# Exploring a minibinder for red deer ninein-like protein

The starting design is a helical minibinder of 91 residues that lays its second and third helices along a helical stretch of its target, ninein-like protein isoform X1 from Cervus elaphus.

Target sequence, possibly a single domain: MEPPRSCGWPGPSTPSGCSSRRRRWRSACPQAAWPSCSSCWKEAHEKQLEATEEQVEEVEMTLKNMEVLLQEKVGDLKEQFEKSTGSDLLLKELYVENAHLTKALQVTEEKQRGTEKKSRFLEGKVRTLSKLLSKIAEASLAV

Starting binder: SGLYNETMRTLAKLDPNDPMVQMIARLANRIEHAEKRLARLMRIARKIVEIDGSSDNRRMLRQAIRTAKRVLRRAEMMLRRYLRIARHMAS

Predicted structure:
């Protein structure tokens, strides 16, 4: 009885009854790993690839929407600069600010590269909130 | 990217009508396009943050970029796993 029969169970709601497929069936078809695997194995991998593609597509759409919003902001700023006259001077100021914020963004990204979503930022927030609570407590005691 | 080029080179040795080959190629294309869009967004974001000092815009952009990097890293790990299988089949 071949392992592919485990993909013949009665419905899509079946749990992973193909659990023993990690065993090697070396004489089956080693060079054609995914074409010769059971259809349940192939279907599972196809679903995983589809789900991954959908996640990337969702991210791409989010990035596109953010790009559109930022391009609208650039247009608004260009309109303001043209209205206020002296566009060459304003472009120079914009360029200087661009360089400064680029460095700030790079520093932020470097910190995030090694950083998880963990509580390090929350510790800073907890200290700030603790100081605000102390200020509120002091204000309650002040006469 | 190197991962995109490696993937396409490997898939060229396999049956282009195989649904798995087609799906791996689509994932590689999606990752490549999303990475390019992320890079473009980061360039635009630098210009906007330099002009507009709003902390809300900066926070929103950082969150979107961080999320995109996390998703793309995960997708790249998945692609590398299937690339290993594809290399074995192409050998």
């Amino acid at each position: 009885m071949e392992p592919p029969r485990s993909c013949g169970w009665p419905g899509p709601s079946t749990p992973s009854g193909c659990s023993s497929r990690r065993r090697r069936w070396r004489s089956a078809c080693p060079q054609a790993a995914w074409p010769s695997c059971s259809s349940c194995w192939k279907e599972a991998h196809e679903k995983q690839l589809e789900a991954t593609e959908e996640q990337v597509e969702e991210v791409e759409m989010t990035l596109k929407n953010m790009e559109v919003l930022l391009q609208e902001k650039v247009g608004d700023l260009k309109e303001q600069f043209e209205k206020s006259t002296g566009s060459d001077l304003l472009l120079k100021e914009l360029y200087v600010e661009n360089a400064h914020l680029t460095k700030a963004l790079q520093v932020t990204e470097e910190k995030q590269r090694g950083t998880e979503k963990k509580s390090r930022f929350l510790e800073g927030k907890v200290r700030t909130l603790s100081k605000l609570l102390s200020k509120i407590a002091e204000a309650s005691l002040a006469v | 990217s190197g991962l995109y080029n490696e993937t396409m080179r490997t898939l060229a040795k396999l049956d282009p009508n195989d649904p798995m080959v087609q799906m791996i190629a689509r994932l590689a294309n999606r990752i490549e396009h999303a990475e390019k869009r992320l890079a473009r967004l980061m360039r635009i974001a630098r210009k906007i943050v330099e002009i507009d000092g709003s902390s809300d815009n900066r926070r929103m952009l950082r969150q979107a970029i961080r999320t995109a990097k996390r998703v793309l890293r995960r997708a790249e790990m998945m692609l590398r796993r299937y690339l290993r299988i594809a290399r074995h089949m192409a050998s």

All structures and effects described here come from a structure prediction model, and real binding may differ.

On binder helix 2, Arg26, Arg30, Arg37 and Arg40 pair with target glutamates, while Leu41, Ile44 and Ile48 gather around target Leu70. Helix 3 runs alongside, touching the target from Met66 back to the region around Trp34. Each step modifies the parent, meaning the best design so far.

## 1. His33Ala

Problem: What happens when His33Ala trims a side chain on helix 2?

Solution: Computed binding is about unchanged, and the parent stays. Both residues only graze target Glu60, so there seems little to lose locally. The pose shifts and several contacts with target Trp34 disappear, at no evident cost.

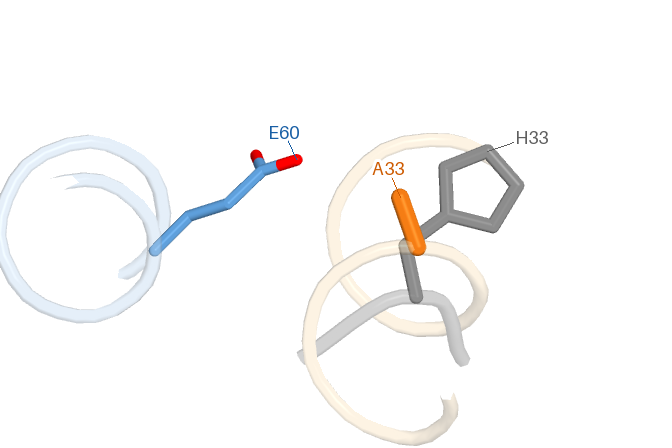
His33Ala beside target Glu60, with the old side chain gray, the new one orange and target residues blue. The close-ups each come from a single predicted structure, whose polar contacts are dashed; a bond that most other predictions lack is treated as absent in the text.

## 2. Ala34Leu

Problem: How does helix 2 respond to the added bulk of Ala34Leu?

Solution: The variant is predicted to bind worse. Leucine rests on target Val56 and Glu60, which alanine hardly reaches, but the binder shifts and loses packing against target Leu63 and Lys73. The larger side chain may act as a wedge. Ala34 stays.

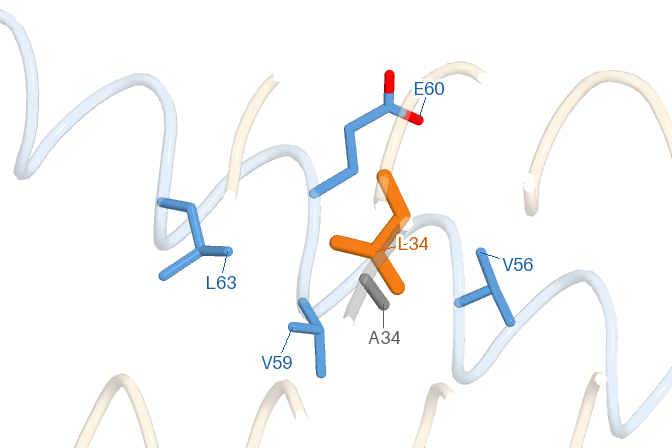
Ala34Leu with target Val56, Val59, Glu60 and Leu63.

## 3. Ala68Phe + Tyr82Leu

Problem: What if Ala68Phe + Tyr82Leu adds one aromatic ring to helix 3 and removes another?

Solution: Computed binding goes down sharply, and the pair is dropped. In the parent, Ala68 sits against target Leu63, and Tyr82 contacts target His45 and Leu49. The variant cannot be placed reliably, so crowding by phenylalanine is only a guess, and neither substitution can be singled out.

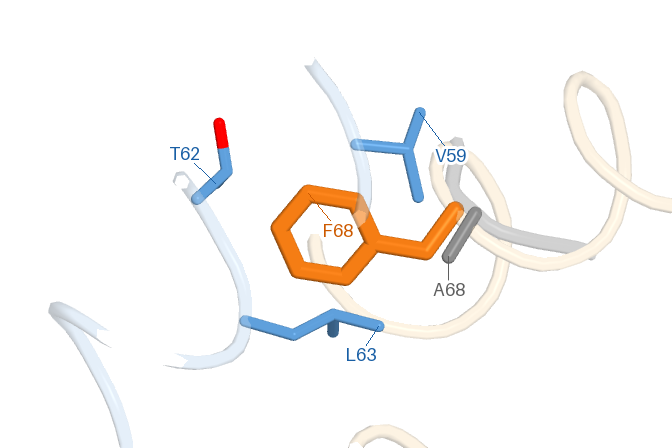
Ala68Phe, overlaid on the parent's pose, with target Val59, Thr62 and Leu63.

## 4. Val71Glu + Arg74Ile

Problem: What follows when Val71Glu + Arg74Ile trades charged and hydrophobic positions on helix 3?

Solution: This design is predicted to bind better and becomes the parent. Val71 lay against target Gln55 and Val59; Glu71 hydrogen-bonds to target Thr62 and, through its backbone, to Gln55, despite sitting near the like-charged Glu58. Ile74 also packs against Gln55, whereas arginine had no steady partner.

The pose shifts, giving up some contacts with target Trp34 and adding a hydrogen bond from binder Asn57 to target Lys73. Helix 3 may be better seated, though the credit belongs to the pair.

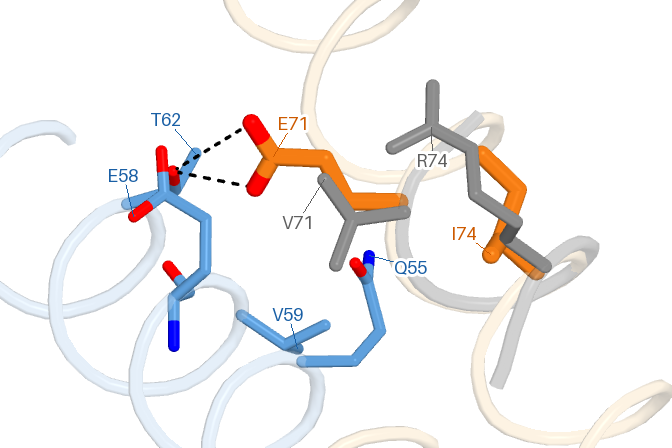
Val71Glu + Arg74Ile with target Gln55, Glu58, Val59 and Thr62, the old binder overlaid on the new pose.

## 5. Ile44Tyr

Problem: How does an aromatic ring, introduced by Ile44Tyr, fare on helix 2?

Solution: It is predicted to be severely damaging, so isoleucine remains. Ile44 nestles against target Leu70 and Leu101, whereas tyrosine only brushes Leu70. The binder moves, and Asn57 loses its bond to target Lys73. A broad, rigid ring probably fits these leucines poorly.

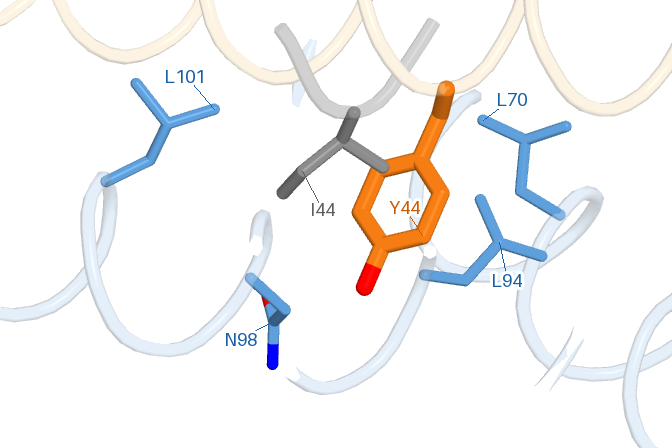
Ile44Tyr with target Leu70, Leu94, Asn98 and Leu101.

## 6. Leu41Glu + Lys47Glu

Problem: What do two acidic substitutions, Leu41Glu + Lys47Glu, do to helix 2?

Solution: The variant is predicted to bind far worse and is set aside. Leu41 contacted target Leu63, Met66, Glu67 and Leu70, and Lys47 touched target Leu94. The binder now sits differently, with Glu41 hydrogen-bonded to target Ser119 and Glu47 against target Val126. The combined charge change may disfavor the original, largely hydrophobic site.

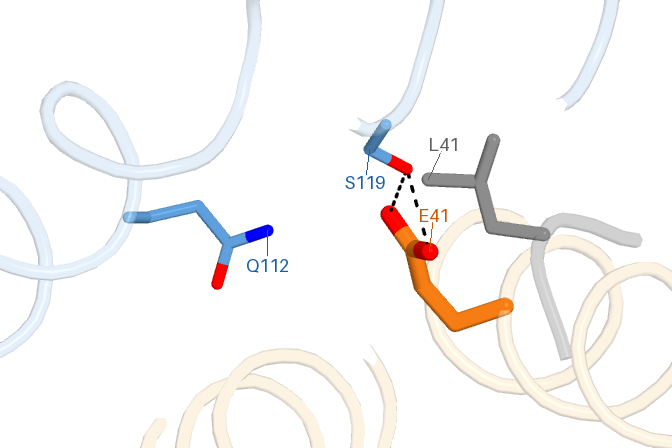
Leu41Glu with target Gln112 and Ser119, the old binder overlaid on the new pose.

## 7. Tyr82Asp

Problem: What happens when Tyr82Asp replaces a ring on helix 3 with a short acid?

Solution: Computed binding goes up, and Asp82 is carried forward. Tyrosine packed against target His45, Gln48 and Leu49 and hydrogen-bonded to the target backbone. Aspartate still touches Leu49, and bonds to target Gln48, Thr52 and, through its own backbone, His45. Nearby, binder Arg81 gains contact with Gln48. A compact hydrogen-bond acceptor seems to suit this polar patch.

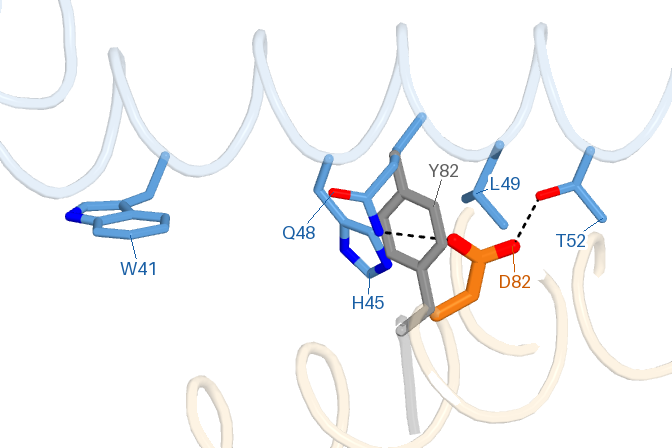
Tyr82Asp with target Trp41, His45, Gln48, Leu49 and Thr52.

## 8. Met20His + Leu41Asp

Problem: What if Met20His + Leu41Asp makes two hydrophobic positions on helix 2 polar?

Solution: The pair is predicted to be tolerated, without displacing the parent. His20 keeps methionine's neighbors and adds a hydrogen bond to target Glu46. Asp41 gives up target Leu63 and Leu101 and sits near the negative Glu67. A gain may offset a loss, but an acid at position 41 evidently need not ruin the modelled interface.

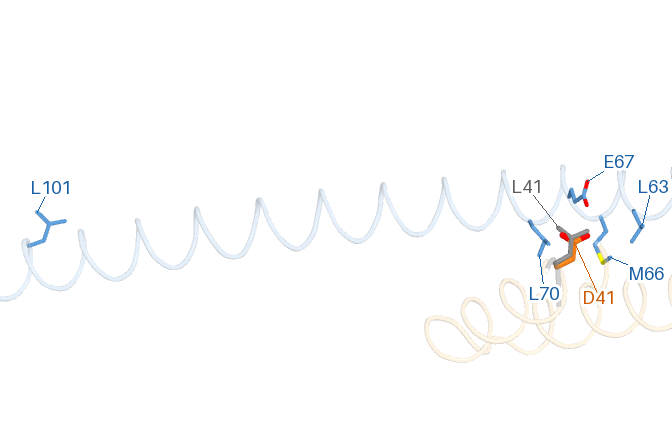
Leu41Asp with target Leu63, Met66, Glu67, Leu70 and Leu101.

## 9. Ile48Leu

Problem: Does moving a side-chain branch with Ile48Leu matter late in helix 2?

Solution: Computed binding holds level, and Ile48 stays. Leucine retains target Lys73 and Leu77 but lets go of Leu70 and Val74. Binder Leu61 picks up Leu70, which may compensate.

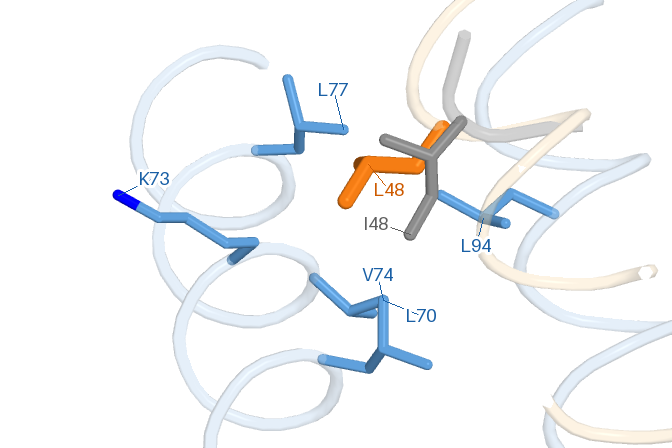
Ile48Leu with target Leu70, Lys73, Val74, Leu77 and Leu94.

## 10. Met60Leu + Arg81Gln

Problem: How does Met60Leu + Arg81Gln, at widely separated sites on helix 3, affect the design?

Solution: It is predicted to bind about as well as the parent, which is retained. Leu60 only skims target Leu69 and Lys73, where methionine packed, and Gln81 loses arginine's contact with target Gln48. Neither contact appears essential, although new packing of binder Asn57 against Lys73 may help.

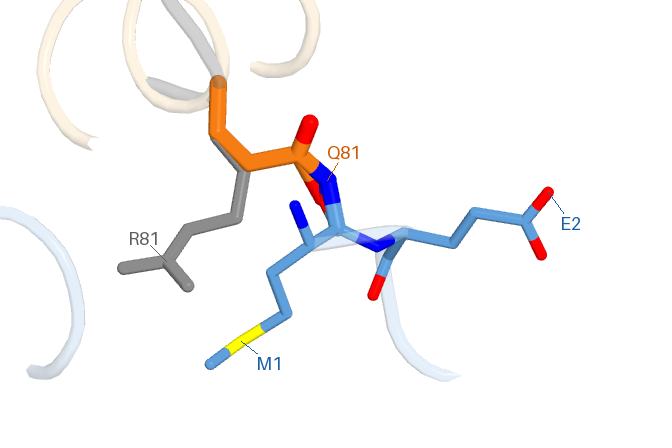
Arg81Gln with target Met1 and Glu2, the old binder overlaid on the new pose.

## 11. Arg26Asp + Ala75Arg

Problem: What comes of Arg26Asp + Ala75Arg, reversing a charge on helix 2 and adding one on helix 3?

Solution: Computed binding goes down, so neither is kept. Asp26 hydrogen-bonds to target Thr115, but forfeits arginine's salt bridge to target Glu123 and approaches the like-charged Glu53. Where alanine made little contact, Arg75 bonds to target Gln55 and Glu58, while binder Glu71 and Ile74 lose their links to Gln55. The new contacts may come at the expense of more useful ones.

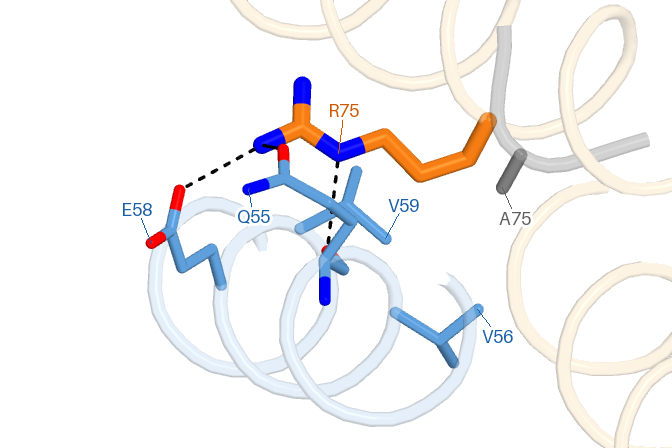
Ala75Arg with target Gln55, Val56, Glu58 and Val59.

## 12. Ile24Leu

Problem: What does the isomer swap Ile24Leu do early in helix 2?

Solution: It is predicted to be neutral, leaving the parent in place. Either side chain rests against target Leu49, suggesting that both shapes supply the hydrophobic surface needed here.

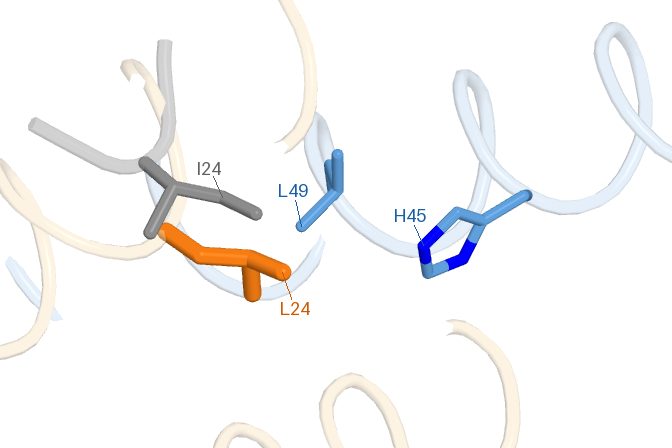
Ile24Leu with target His45 and Leu49.

## 13. Ala75Arg + Met78Gln

Problem: What if Ala75Arg + Met78Gln makes the middle of helix 3 more polar?

Solution: The combination is predicted to be highly damaging and is discarded. Arg75 lies against target Gln55 and Val56, this time without a salt bridge. Gln78 keeps target Thr52 but trades methionine's packing against Ala51 and Gln55 for a hydrogen bond to Gln55. Distant contacts vanish too, including binder Asn57 with target Lys73, so the pair may loosen the wider interface.

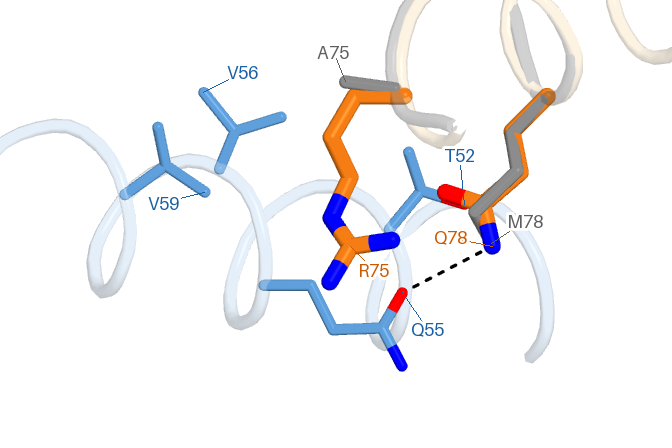
Ala75Arg + Met78Gln with target Thr52, Gln55, Val56 and Val59, the old binder overlaid on the new pose.

## 14. Gln22Val + Arg37Val

Problem: How do two valines, Gln22Val + Arg37Val, perform on helix 2?

Solution: This variant is predicted to bind worse, and the parent stands. Gln22 had little contact to lose, but Arg37 formed a salt bridge with target Glu67 and lay against Leu63 and Leu105. Val37 meets target Val56 in a different pose. Losing arginine's mix of reach and charge is a plausible cause, though it is not tested alone.

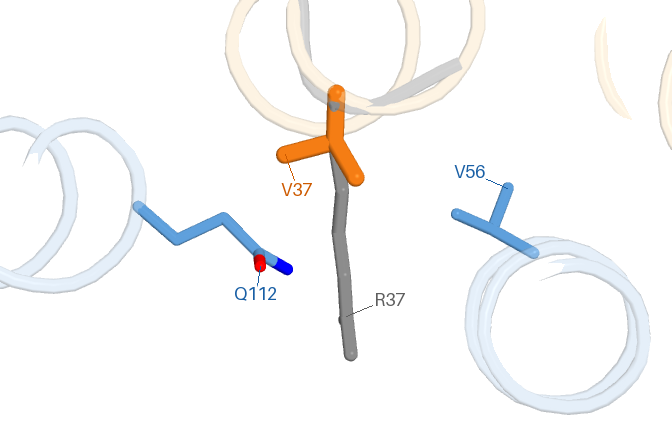
Arg37Val with target Val56 and Gln112, the old binder overlaid on the new pose.

## 15. Ala34Pro

Problem: What is the effect of Ala34Pro in the middle of helix 2?

Solution: Computed binding falls, and alanine is kept. Proline packs against target Val59, which alanine only grazed, so the contacts do not explain the decline. Proline lacks the backbone hydrogen-bond donor that a helix uses, making strain a reasonable suspicion.

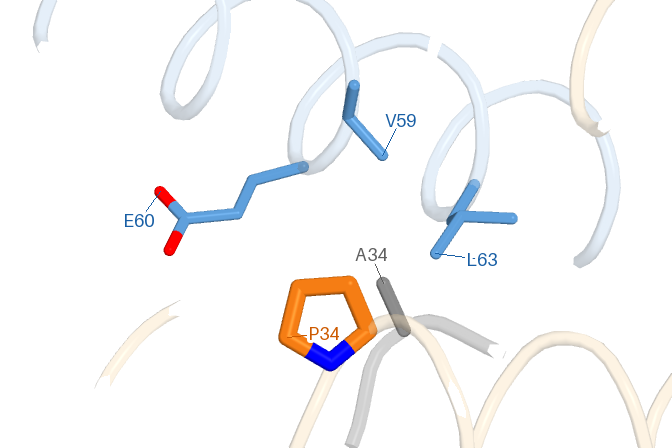
Ala34Pro with target Val59, Glu60 and Leu63.

## 16. Asn17Gln + Ile31Lys

Problem: What happens when Asn17Gln + Ile31Lys lengthens a loop side chain and adds a charge to helix 2?

Solution: Predicted binding drops steeply, and both are left behind. Asn17 had no stable target partner, while Ile31 touched target Val56. No dependable pose emerges for the variant. Burying lysine's charge at a hydrophobic contact could be responsible, but that remains an inference.

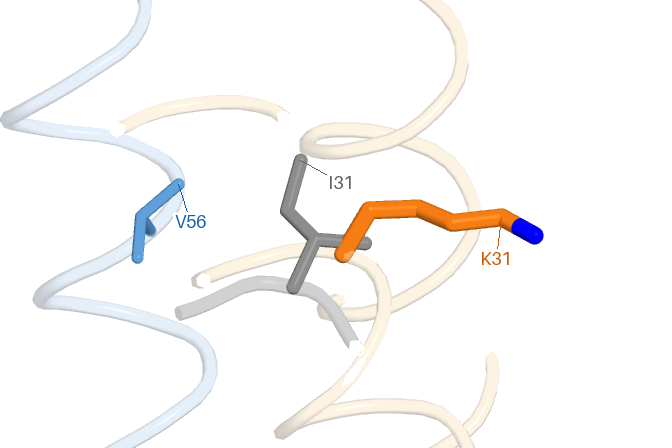
Ile31Lys, overlaid on the parent's pose, with target Val56.

## 17. Ile44Lys

Problem: How does Ile44Lys, a long charged replacement on helix 2, compare with the parent?

Solution: It is predicted to be tolerated, though it is not adopted. Lysine keeps target Leu70 and loses Leu101, while binder Leu61 also reaches Leu70. Its flexible hydrocarbon stem may adapt where tyrosine's ring could not.

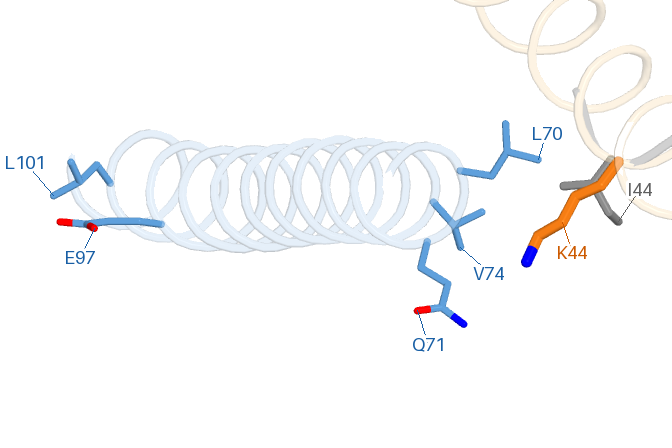
Ile44Lys with target Leu70, Gln71, Val74, Glu97 and Leu101.

## 18. Arg37Lys + Ile74Val

Problem: What results from Arg37Lys + Ile74Val, one conservative substitution on each binding helix?

Solution: Computed binding is essentially the same, so the parent continues. Lys37 preserves the salt bridge to target Glu67 and the packing against Leu63 and Leu105. Val74 still touches target Gln55. Chemical class seems to matter more here than exact identity.

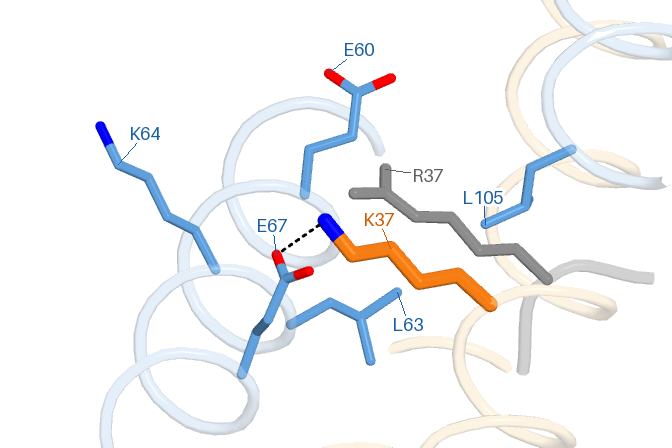
Arg37Lys with target Glu60, Leu63, Lys64, Glu67 and Leu105.

## 19. Arg30His + Arg40Met

Problem: What if Arg30His + Arg40Met removes two arginines from helix 2?

Solution: The design is predicted to bind much like the parent, which stays. Position 30 exchanges salt bridges with target Glu53 and Glu60 for hydrogen bonds to Glu60 and Gln112. Met40 keeps target Ala104 and adds Leu101 and Leu105. The new interactions may balance the lost ones.

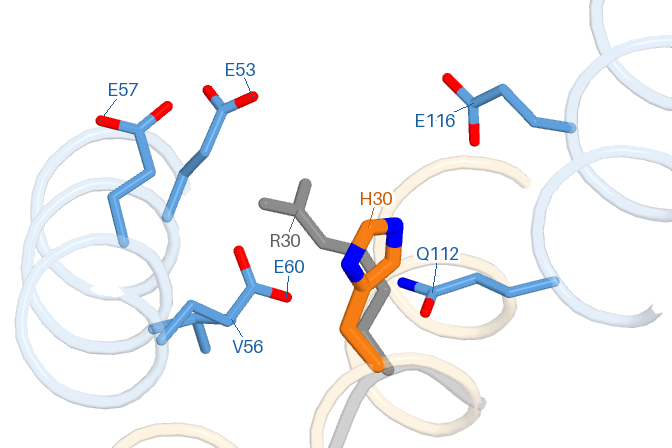
Arg30His with target Glu53, Val56, Glu57, Glu60, Gln112 and Glu116.

## What this target wants

The best design comes from step 7. It carries Val71Glu + Arg74Ile + Tyr82Asp, has a confidently modelled interface, and is predicted to bind far better than the start.

Final binder: SGLYNETMRTLAKLDPNDPMVQMIARLANRIEHAEKRLARLMRIARKIVEIDGSSDNRRMLRQAIRTAKRELRIAEMMLRRDLRIARHMAS

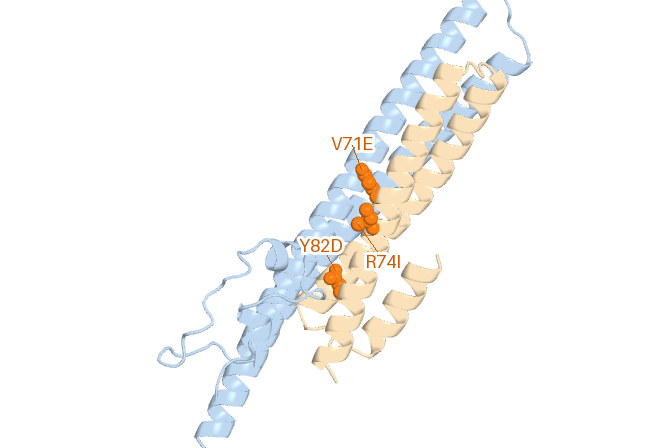
The final complex, with the target pale blue, the binder pale orange and the substituted side chains as orange spheres.

On binder helix 2, the predictions favor a hydrophobic stripe edged with positive charge. Positions 20, 24, 27 and 31 follow the target from His45 to Val56, while 41, 44, 48 and 51 cover its leucine-rich surface around Leu70, Leu77 and Leu101. A long basic residue at 37 suits target Glu67, and Arg26 pairs with target Glu123. There is some latitude, including leucine at 24 or 48 and lysine at 44.

On helix 3, they favor hydrogen bonding alongside packing: aspartate at 82 facing target Gln48 and Thr52, and glutamate at 71 facing target Thr62, together with a branched hydrophobic residue at 74 against target Gln55.

The predictions argue against leucine or proline in place of Ala34, and against tyrosine at 44. Other warnings are less certain because they come from paired substitutions, notably lysine at 31, valine at 37, glutamates at both 41 and 47, phenylalanine at 68 and arginine at 75.